# Designing a minibinder against an Aneurinibacillus PilZ domain-containing protein

The starting design was an 84-residue helical minibinder, modelled against a PilZ domain-containing protein from Aneurinibacillus. The target sequence may be one domain of that protein.

Target: MRHLNRRKEERQVFEIPLCSELTISSINKQSVSSGRVEICIKDVSIHGLRSISSLRFPVSENLLLKFQTRIMDNLITLSGKIVWRNSSPLKPSTYEYGVQLLHDEFTRSLFTKLYNDMGVWLKKMPFIPGCRFCNTESCSLYPIHKQKPQ

Starting design: MEEIVEKSKAFFRRFGAPEKILETLAEVAAMSSRAFLDFLMMVKLYLLKTKLKTEEKREALRREFKEFYEEVTRLLEEEERRRQ

Modelled complex:
């Protein structure tokens, strides 16, 4: 059923990936307190994001993640679960993740506004001010994104 | 703040930054100092990725940006102290 599994939402794609802190908020519906790691976000839609990390996460309904970042000077926390994982062909032990975002009412409203505002900026500029981005000098995953096979 | 914006435009113009990007620096500076500093870093990364054709030019930007960024950071901190 090829057409049933396609994502249909429009995505804002970041030429310079955004950076986010990631924590695990629950496992098997039990709240947990985990350490924080940094991950890169390649693109977003209202209900999803694509990220890259060197950490290996299972694809599971029982693993709830929190993404904390800054978008256009707004600190925002997004909750989500991993719906797919692929190994990166560019670097061993690096994974690409599809994340389904799970919004409460407040977060959905704020993120929808920010998503639309990001789209306006990206139509006129290659990047968006006020965002936390993957700085090539400080982001451990940047060499994978910086290397252009041209 | 206006002086800082003009200094930043002059710096990036030397490295071939599109005028569209330079024209937005004032708008970004009005958002916040953090947004402005982050935007300067993004312009550097954009130039390294898309506009500079030789490793010599890219290394020149990396070297000069470090000093420029530190100077702008100091100027922004000094301006914030004066404003209280």
């Amino acid at each position: 059923m090829r057409h049933l599994n396609r994502r249909k939402e429009e995505r804002q794609v970041f030429e310079i990936p955004l950076c986010s802190e990631l924590t695990i908020s629950s496992i098997n519906k039990q709240s947990v307190s985990s350490g924080r790691v940094e991950i890169c976000i390649k693109d977003v839609s209202i209900h999803g994001l694509r990220s890259i990390s060197s950490l290996r996460f299972p694809v599971s309904e029982n693993l709830l993640l929190k993404f904390q970042t800054r978008i256009m000077d707004n600190l925002i926390t997004l909750s989500g679960k991993i719906v797919w994982r692929n190994s990166s062909p560019l670097k061993p032990s690096t994974y690409e993740y599809g994340v389904q975002l799970l919004h409460d009412e407040f977060t959905r409203s704020l993120f929808t506004k920010l998503y639309n505002d990001m789209g306006v900026w990206l139509k006129k500029m290659p990047f968006i001010p006020g965002c936390r981005f993957c700085n090539t000098e400080s982001c451990s995953l940047y060499p994978i994104h910086k290397q252009k096979p041209q | 703040m206006e002086e800082i914006v003009e200094k930043s435009k002059a710096f990036f113009r030397r490295f071939g930054a599109p005028e569209k990007i330079l024209e937005t620096l004032a708008e970004v500076a009005a958002m916040s100092s953090r947004a402005f500093l982050d935007f300067l870093m993004m312009v550097k990364l954009y130039l390294l990725k898309t506009k500079l054709k030789t490793e010599e030019k890219r290394e020149a930007l990396r070297r000069e940006f470090k000093e420029f960024y530190e100077e702008v950071t100091r100027l922004l901190e000094e301006e914030e102290r004066r404003r209280q």

The binder laid its second and third helices against a site made mostly of loops. Helix 2 rested on the target's Trp121, Met125, Phe127 and Pro129, while helix 3 ran across Phe127 and Phe133 and reached Arg70 and Glu15.

All structures and effects on binding here were computed, and none has been tested by experiment. Each candidate was made from, and compared with, the best design at that point, called the current lead.

## 1. M42V and Y46V

The model predicted that M42V with Y46V greatly weakened the interface. In helix 3, Met42 had packed on the target's Phe127 and Phe133, and Tyr46 on Pro126 and Phe127. The candidate had no reliable pose, so its contacts were unknown. Valine is short and poorly suited to helices, and may have failed to reach these rings.

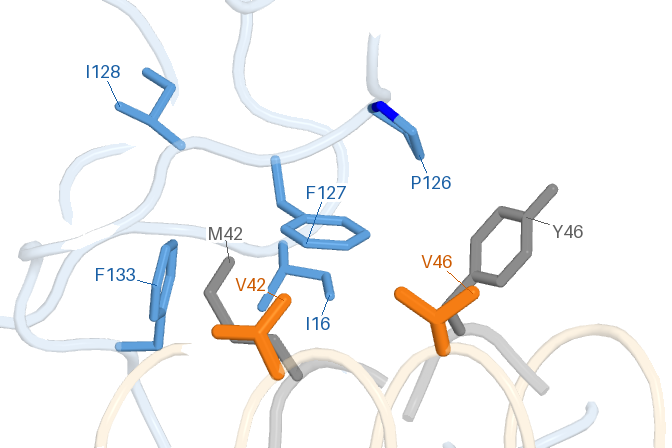
M42V and Y46V near the target's Pro126, Phe127 and Phe133, with old side chains gray, new ones orange and target residues blue. Each close-up shows one of several predicted models, with close polar atoms joined by dashes; a bond that most other predictions lack is treated as absent in the text.

## 2. E27W and K49Q

E27W with K49Q was computed to be worse for binding than the current lead. Glu27 in helix 2 had rested on the target's Trp121. Lys49 in helix 3 had formed a salt bridge with the target's Glu15 and a hydrogen bond to its backbone. Neutral glutamine cannot form that bridge, a plausible cost, but the candidate could not be placed with confidence.

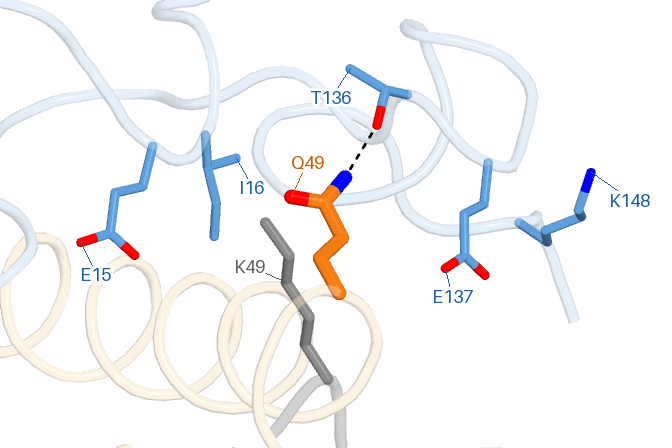
K49Q beside the target's Glu15 and Ile16.

## 3. L25F and A26G

L25F with A26G gave a binder predicted to be tighter, and it became the current lead. Neither helix 2 position held a steady contact with the target, before or after. Elsewhere, the binder's Lys20 gained packing on the target's Lys124, and Met42 on Ile16. The substitutions may have adjusted how the helices sat, though their own contacts offered no explanation.

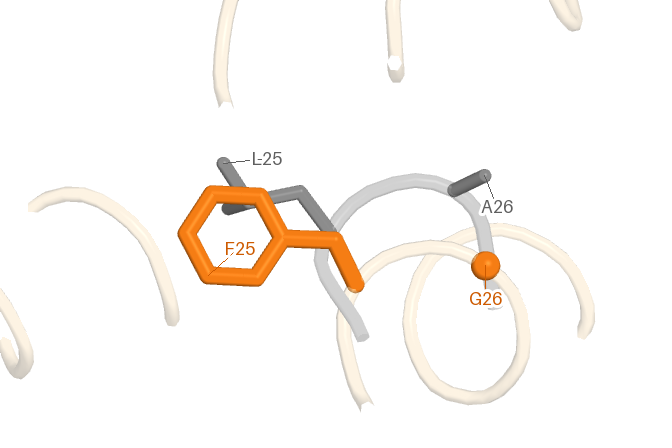
L25F and A26G, with no target residue near enough to draw.

## 4. R34H and F39Y

With R34H and F39Y in helix 3, the binder was expected to bind less avidly. Arg34 had packed on the target's Arg70 despite their like charges, and histidine gave up the contact. Phe39 had lain on the target's Met125, Phe127 and Pro129, whereas tyrosine lost Met125. The binder's Leu45 and Lys49 also lost contacts. A hydroxyl may fit this nonpolar patch poorly, although histidine could also have contributed.

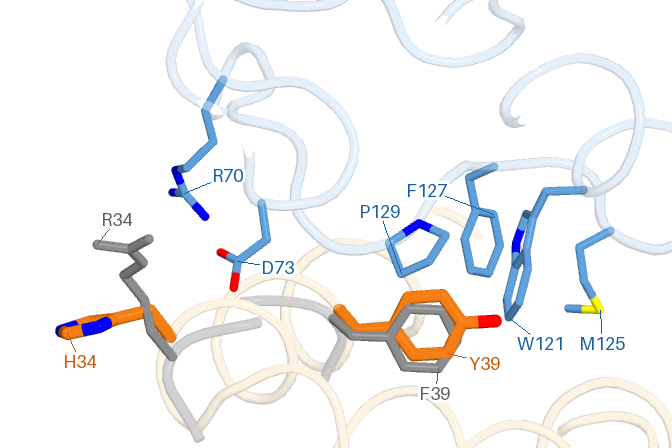
R34H and F39Y with the target's Arg70, Met125, Phe127 and Pro129.

## 5. T24E and D38H

In the model, T24E with D38H weakened the interface sharply. Glu24 in helix 2 kept threonine's packing on the target's Trp121, Lys124 and Met125 and added a salt bridge to Lys124, while the binder's Lys20 lost its packing there. His38 in helix 3 stayed on the target's Phe133 but lacked aspartate's salt bridge to Arg70. The new ion pair apparently did not make up for the losses.

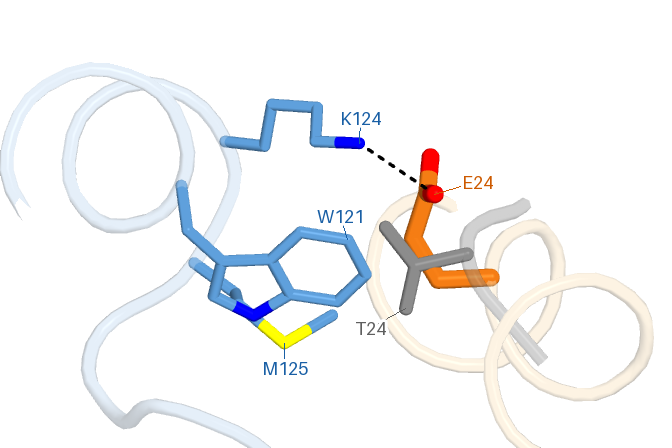
T24E among the target's Trp121, Lys124 and Met125.

## 6. K49Y and L52N

The computed effect of K49Y with L52N on binding was strongly negative. Lys49 had bonded to the target's Glu15 and packed on Ile144, while Leu52, in the loop after helix 3, had no stable contact. The model found no dependable pose. Losing the positive charge facing Glu15 was again a possible cause, though it could not be separated from the loop change.

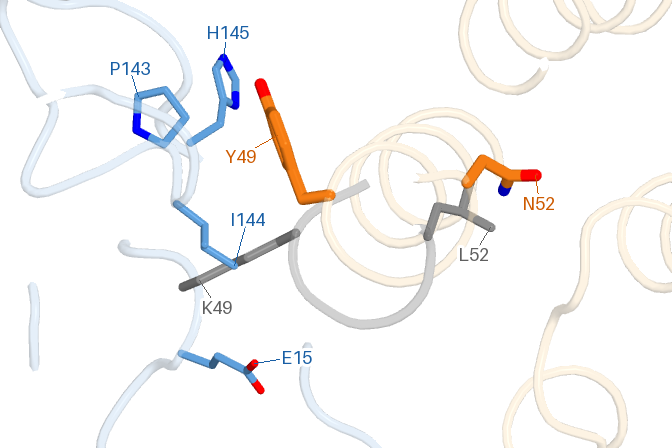
K49Y and L52N near the target's Glu15 and Ile144.

## 7. D38Y and R58S

D38Y with R58S left the binder predicted to be looser than the current lead. Tyr38 only grazed the target's Cys131, giving up aspartate's bridge to Arg70 and its packing on Phe133. Position 58 in helix 4 made no lasting contact in either form. The pose shifted, and the binder's Met41 and Leu45 came off Phe133, suggesting that the small acid had helped to position helix 3.

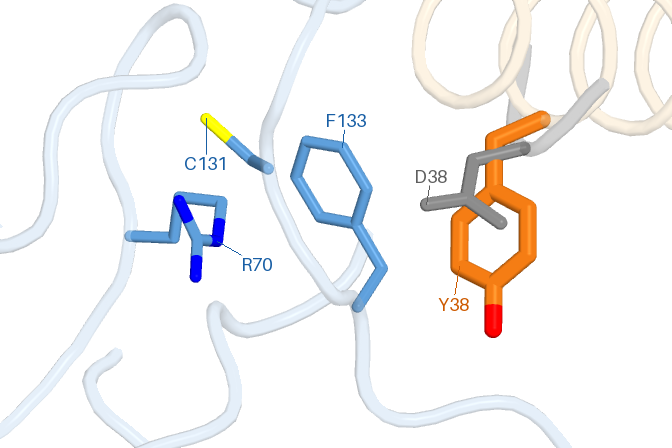
D38Y with the target's Arg70, Cys131 and Phe133.

## 8. R62K

With R62K alone, the binder was expected to hold the target less well. Arg62 in helix 4 had packed on the target's Glu137 and formed a salt bridge with it, but lysine scarcely reached it. The binder also lost Leu45's packing on Glu137 and Asp38's bridge to Arg70. Since the charge was unchanged, arginine's length and broad guanidinium group probably mattered.

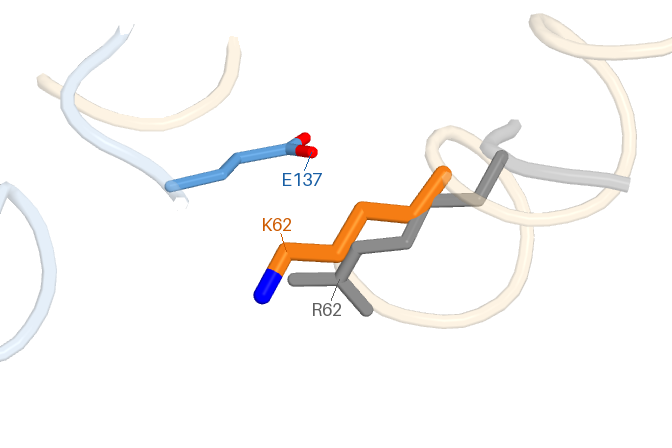
R62K opposite the target's Glu137.

## 9. M31T and F39N

The model indicated that M31T with F39N weakened the interface. Met31 in helix 2 had packed on the target's Pro129, while threonine merely brushed Asp73. Asn39 kept only faint contact with the target's Met125 and Phe127. The binder's Ile21 gained Pro126, but Lys20 lost its packing on Lys124. Small polar side chains probably covered this nonpolar surface poorly.

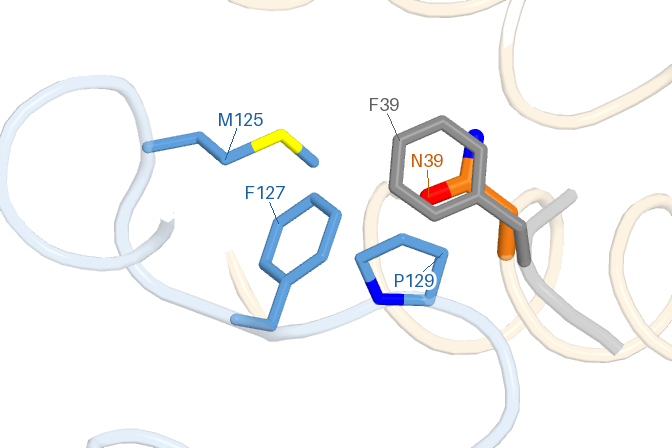
F39N facing the target's Met125, Phe127 and Pro129.

## 10. L45M and K53H

L45M with K53H was computed to be unfavorable for binding. Leu45 in helix 3 had packed on the target's Phe133, Asn135 and Glu137, and methionine kept only Asn135. In the following loop, His53 lightly touched the target's Gln147, where lysine had made no steady contact. Leucine's branched end may have filled the site better than an unbranched chain.

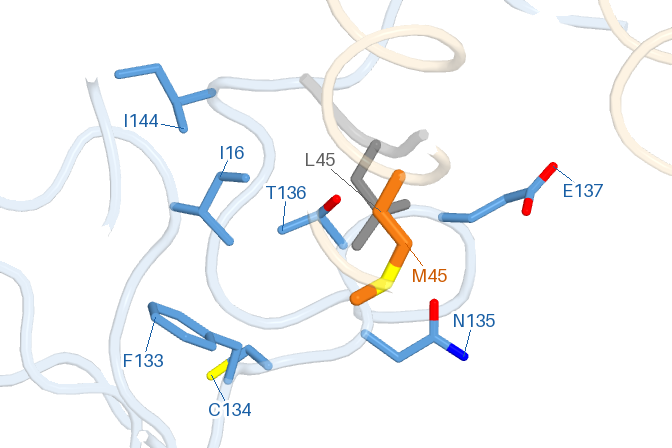
L45M near the target's Phe133, Asn135 and Glu137.

## 11. K20I

K20I produced a binder predicted to be looser than the current lead. Isoleucine at this helix 2 position still packed on the target's Lys124 but could not repeat lysine's hydrogen bond to the Lys123 backbone. Farther off, the binder's Asp38 lost Phe133 and Leu45 lost Glu137. The cost may have come from losing the bond without gaining anything in exchange.

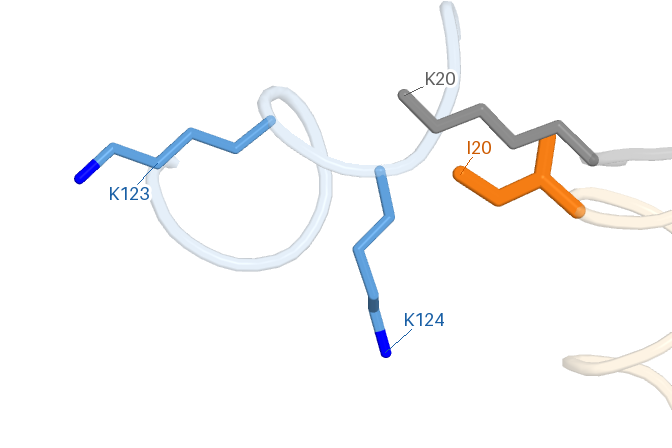
K20I beside the target's Lys123 and Lys124.

## 12. R34K and L45I

With R34K and L45I, the binder was expected to bind less avidly. Lys34 kept the like charge near the target's Arg70 without arginine's packing. Ile45 retained the target's Asn135 and reached Ile16, but left Phe133 and Glu137. The binder's Val28 also lost Trp121, and Asp38 lost Phe133. Isoleucine branches closer to the backbone than leucine, so shape may have counted at position 45.

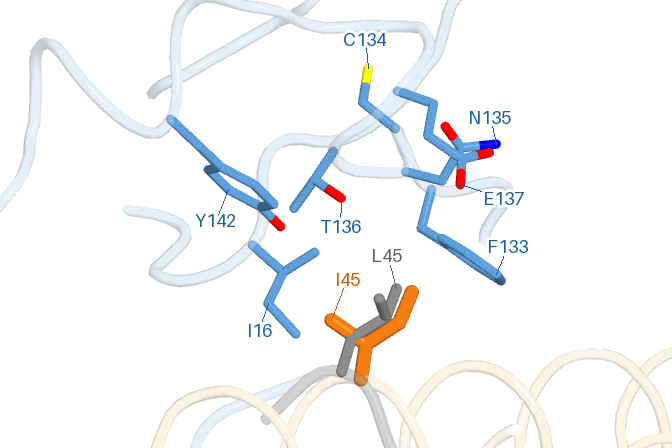
L45I among the target's Ile16, Phe133, Asn135 and Glu137.

## 13. M42L and Y46M

According to the model, M42L with Y46M weakened the interface considerably. Leu42 kept methionine's partners on the target, Ile16, Phe127 and Phe133, while Met46 held Phe127 but lost Pro126. The binder's Asp38 left Phe133, and Lys49 lost its hydrogen bond to the Glu15 backbone. Aromatic rings pack well against proline, so tyrosine was a plausible loss, though leucine's different shape could also have mattered.

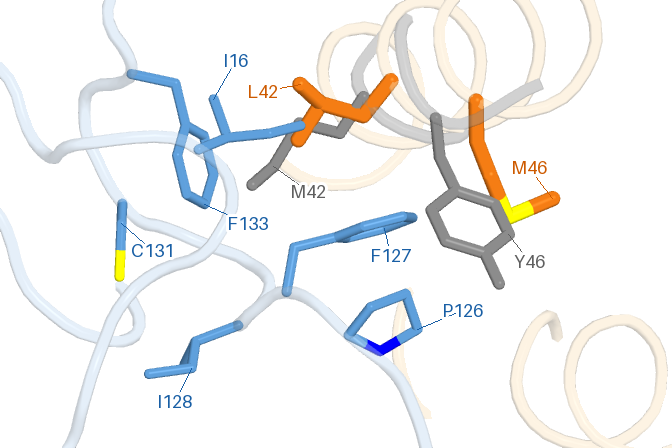
M42L and Y46M with the target's Ile16, Pro126, Phe127 and Phe133.

## 14. K20W and M42Q

The computed effect of K20W with M42Q on binding was about flat, and the current lead stayed. Trp20 traded lysine's contacts with the target's Lys123 and Lys124 for packing on Met125 and Pro126. Gln42 lost the target's Ile16 but kept Phe127 and Phe133, adding a hydrogen bond to the Ile128 backbone. Glutamine resembles methionine in length and flexibility. Both substitutions may have been tolerated, or one may have offset the other.

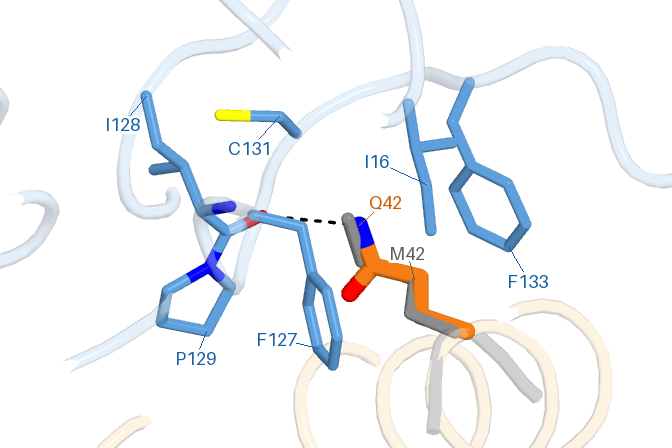
M42Q near the target's Phe127, Ile128 and Phe133.

## 15. S32Y and K49M

S32Y with K49M gave a binder predicted to be far looser. Ser32, in the loop between helices 2 and 3, had hydrogen-bonded to the target's Asp73, and tyrosine packed on Met72 and Pro129 instead. Met49 lay on the target's Ile16, Tyr142 and Ile144 but had no bonds to Glu15. The binder's Met31 lost Pro129, and Asp38 and Met41 lost Phe133. The new packing seemed a poor substitute for the polar anchors.

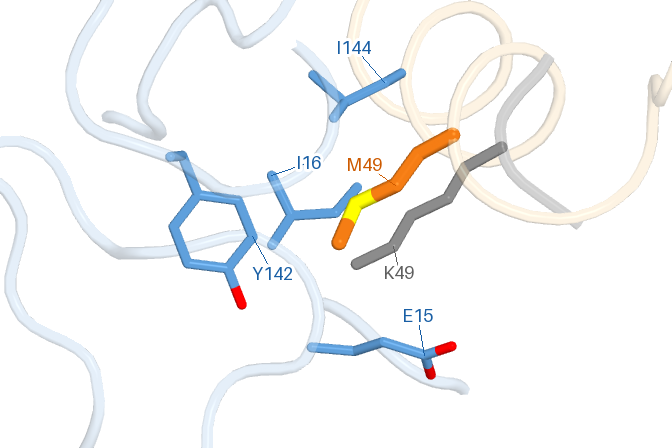
K49M with the target's Glu15, Ile16, Tyr142 and Ile144.

## 16. T24N and L52A

With T24N and L52A, the binder was expected to bind more avidly, and this candidate became the current lead. Asn24 kept threonine's packing on the target's Trp121 and Met125 but released Lys124. Position 52 still had no steady contact. The binder's Ile21 gained Pro126, while Phe39 lost Pro129. Helix 2 may have settled differently, but the contacts did not clearly account for the gain.

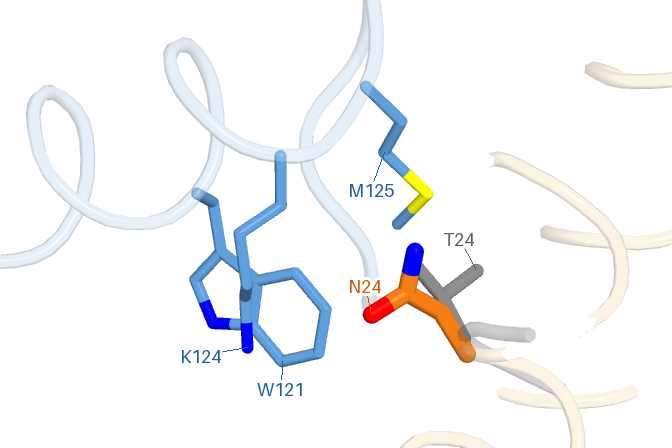
T24N beside the target's Trp121, Lys124 and Met125.

## 17. M42F and L45I

The model predicted a much weaker interface for M42F with L45I. Phe42 stayed on the target's Phe127 and Phe133 but lost Ile16. Ile45 kept only Ile16, giving up the target's Phe133, Asn135 and Glu137, and the binder's Met41 also left Phe133. A rigid ring and a β-branched residue one turn apart may have kept helix 3 from seating closely.

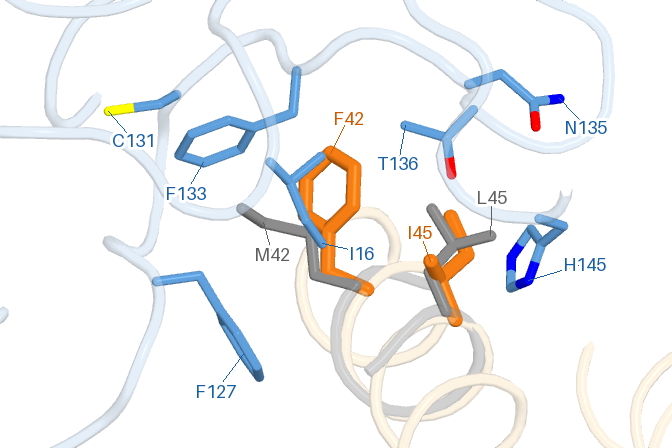
M42F and L45I near the target's Ile16, Phe127, Phe133 and Asn135.

## 18. F39L

F39L was computed to be favorable for binding and was carried forward. Phe39 had packed on the target's Met125 and Phe127, and leucine kept only Met125, so the contacts alone did not explain the gain. A smaller side chain that was still nonpolar may have let the neighbors fit better, consistent with the poorer candidates carrying bulkier tyrosine or polar asparagine here.

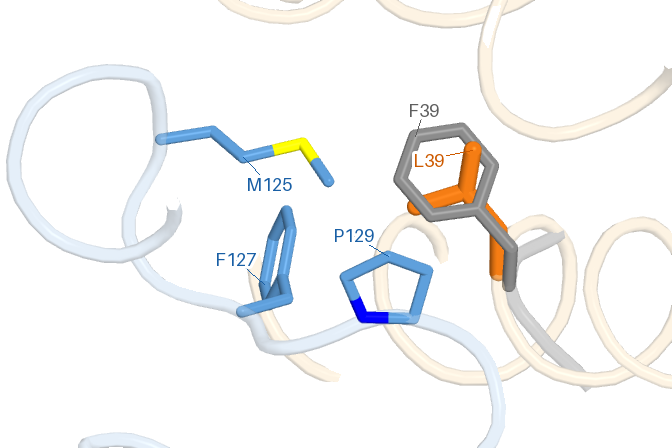
F39L facing the target's Met125, Phe127 and Pro129.

## The final design

The best design overall carried T24N, L25F, A26G, F39L and L52A. It was predicted to bind far better than the starting design, with a confidently modelled interface.

Final design: MEEIVEKSKAFFRRFGAPEKILENFGEVAAMSSRAFLDLLMMVKLYLLKTKAKTEEKREALRREFKEFYEEVTRLLEEEERRRQ

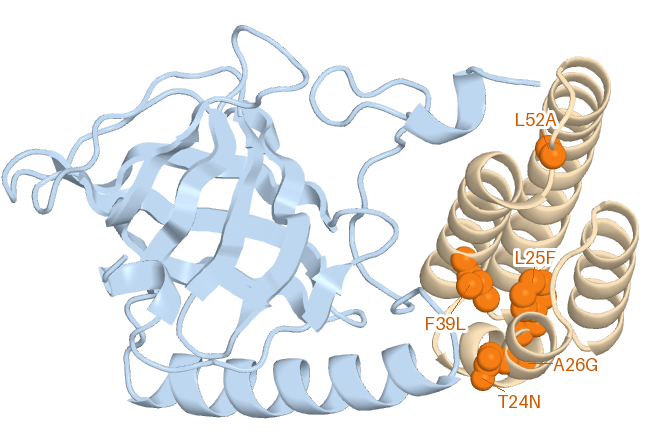
The final complex, with the target pale blue, the binder pale orange and side chains that differ from the start as orange spheres.

## What the target wants from a binder

The predictions favored a nonpolar core on helix 3. The binder's Met42 lay on the target's Ile16, Phe127 and Phe133, Leu45 spanned Phe133 to Glu137, and Tyr46 covered Pro126 and Phe127. Position 42 appeared to suit a long, unbranched side chain, 45 leucine and 46 an aromatic ring. At 39, leucine was preferred to phenylalanine. On helix 2, Ile21, Asn24, Val28 and Met31 covered the target from Trp121 to Pro129.

Around this core, the predictions favored complementary polar groups: the binder's Asp38 for the target's Arg70, Lys49 for Glu15, Arg62 for Glu137, Ser32 for Asp73 and Lys20 for the Lys123 backbone.

They disfavored lysine at 62 and isoleucine at 20, each tested alone. Other warnings came from paired substitutions and were less certain: removing the charge at 38 or 49, replacing Arg34, Leu45 or Tyr46, placing a branched or aromatic residue at 42, and making 31 or 39 polar. Adding an ion pair or new packing did not guarantee a predicted gain when existing anchors were lost.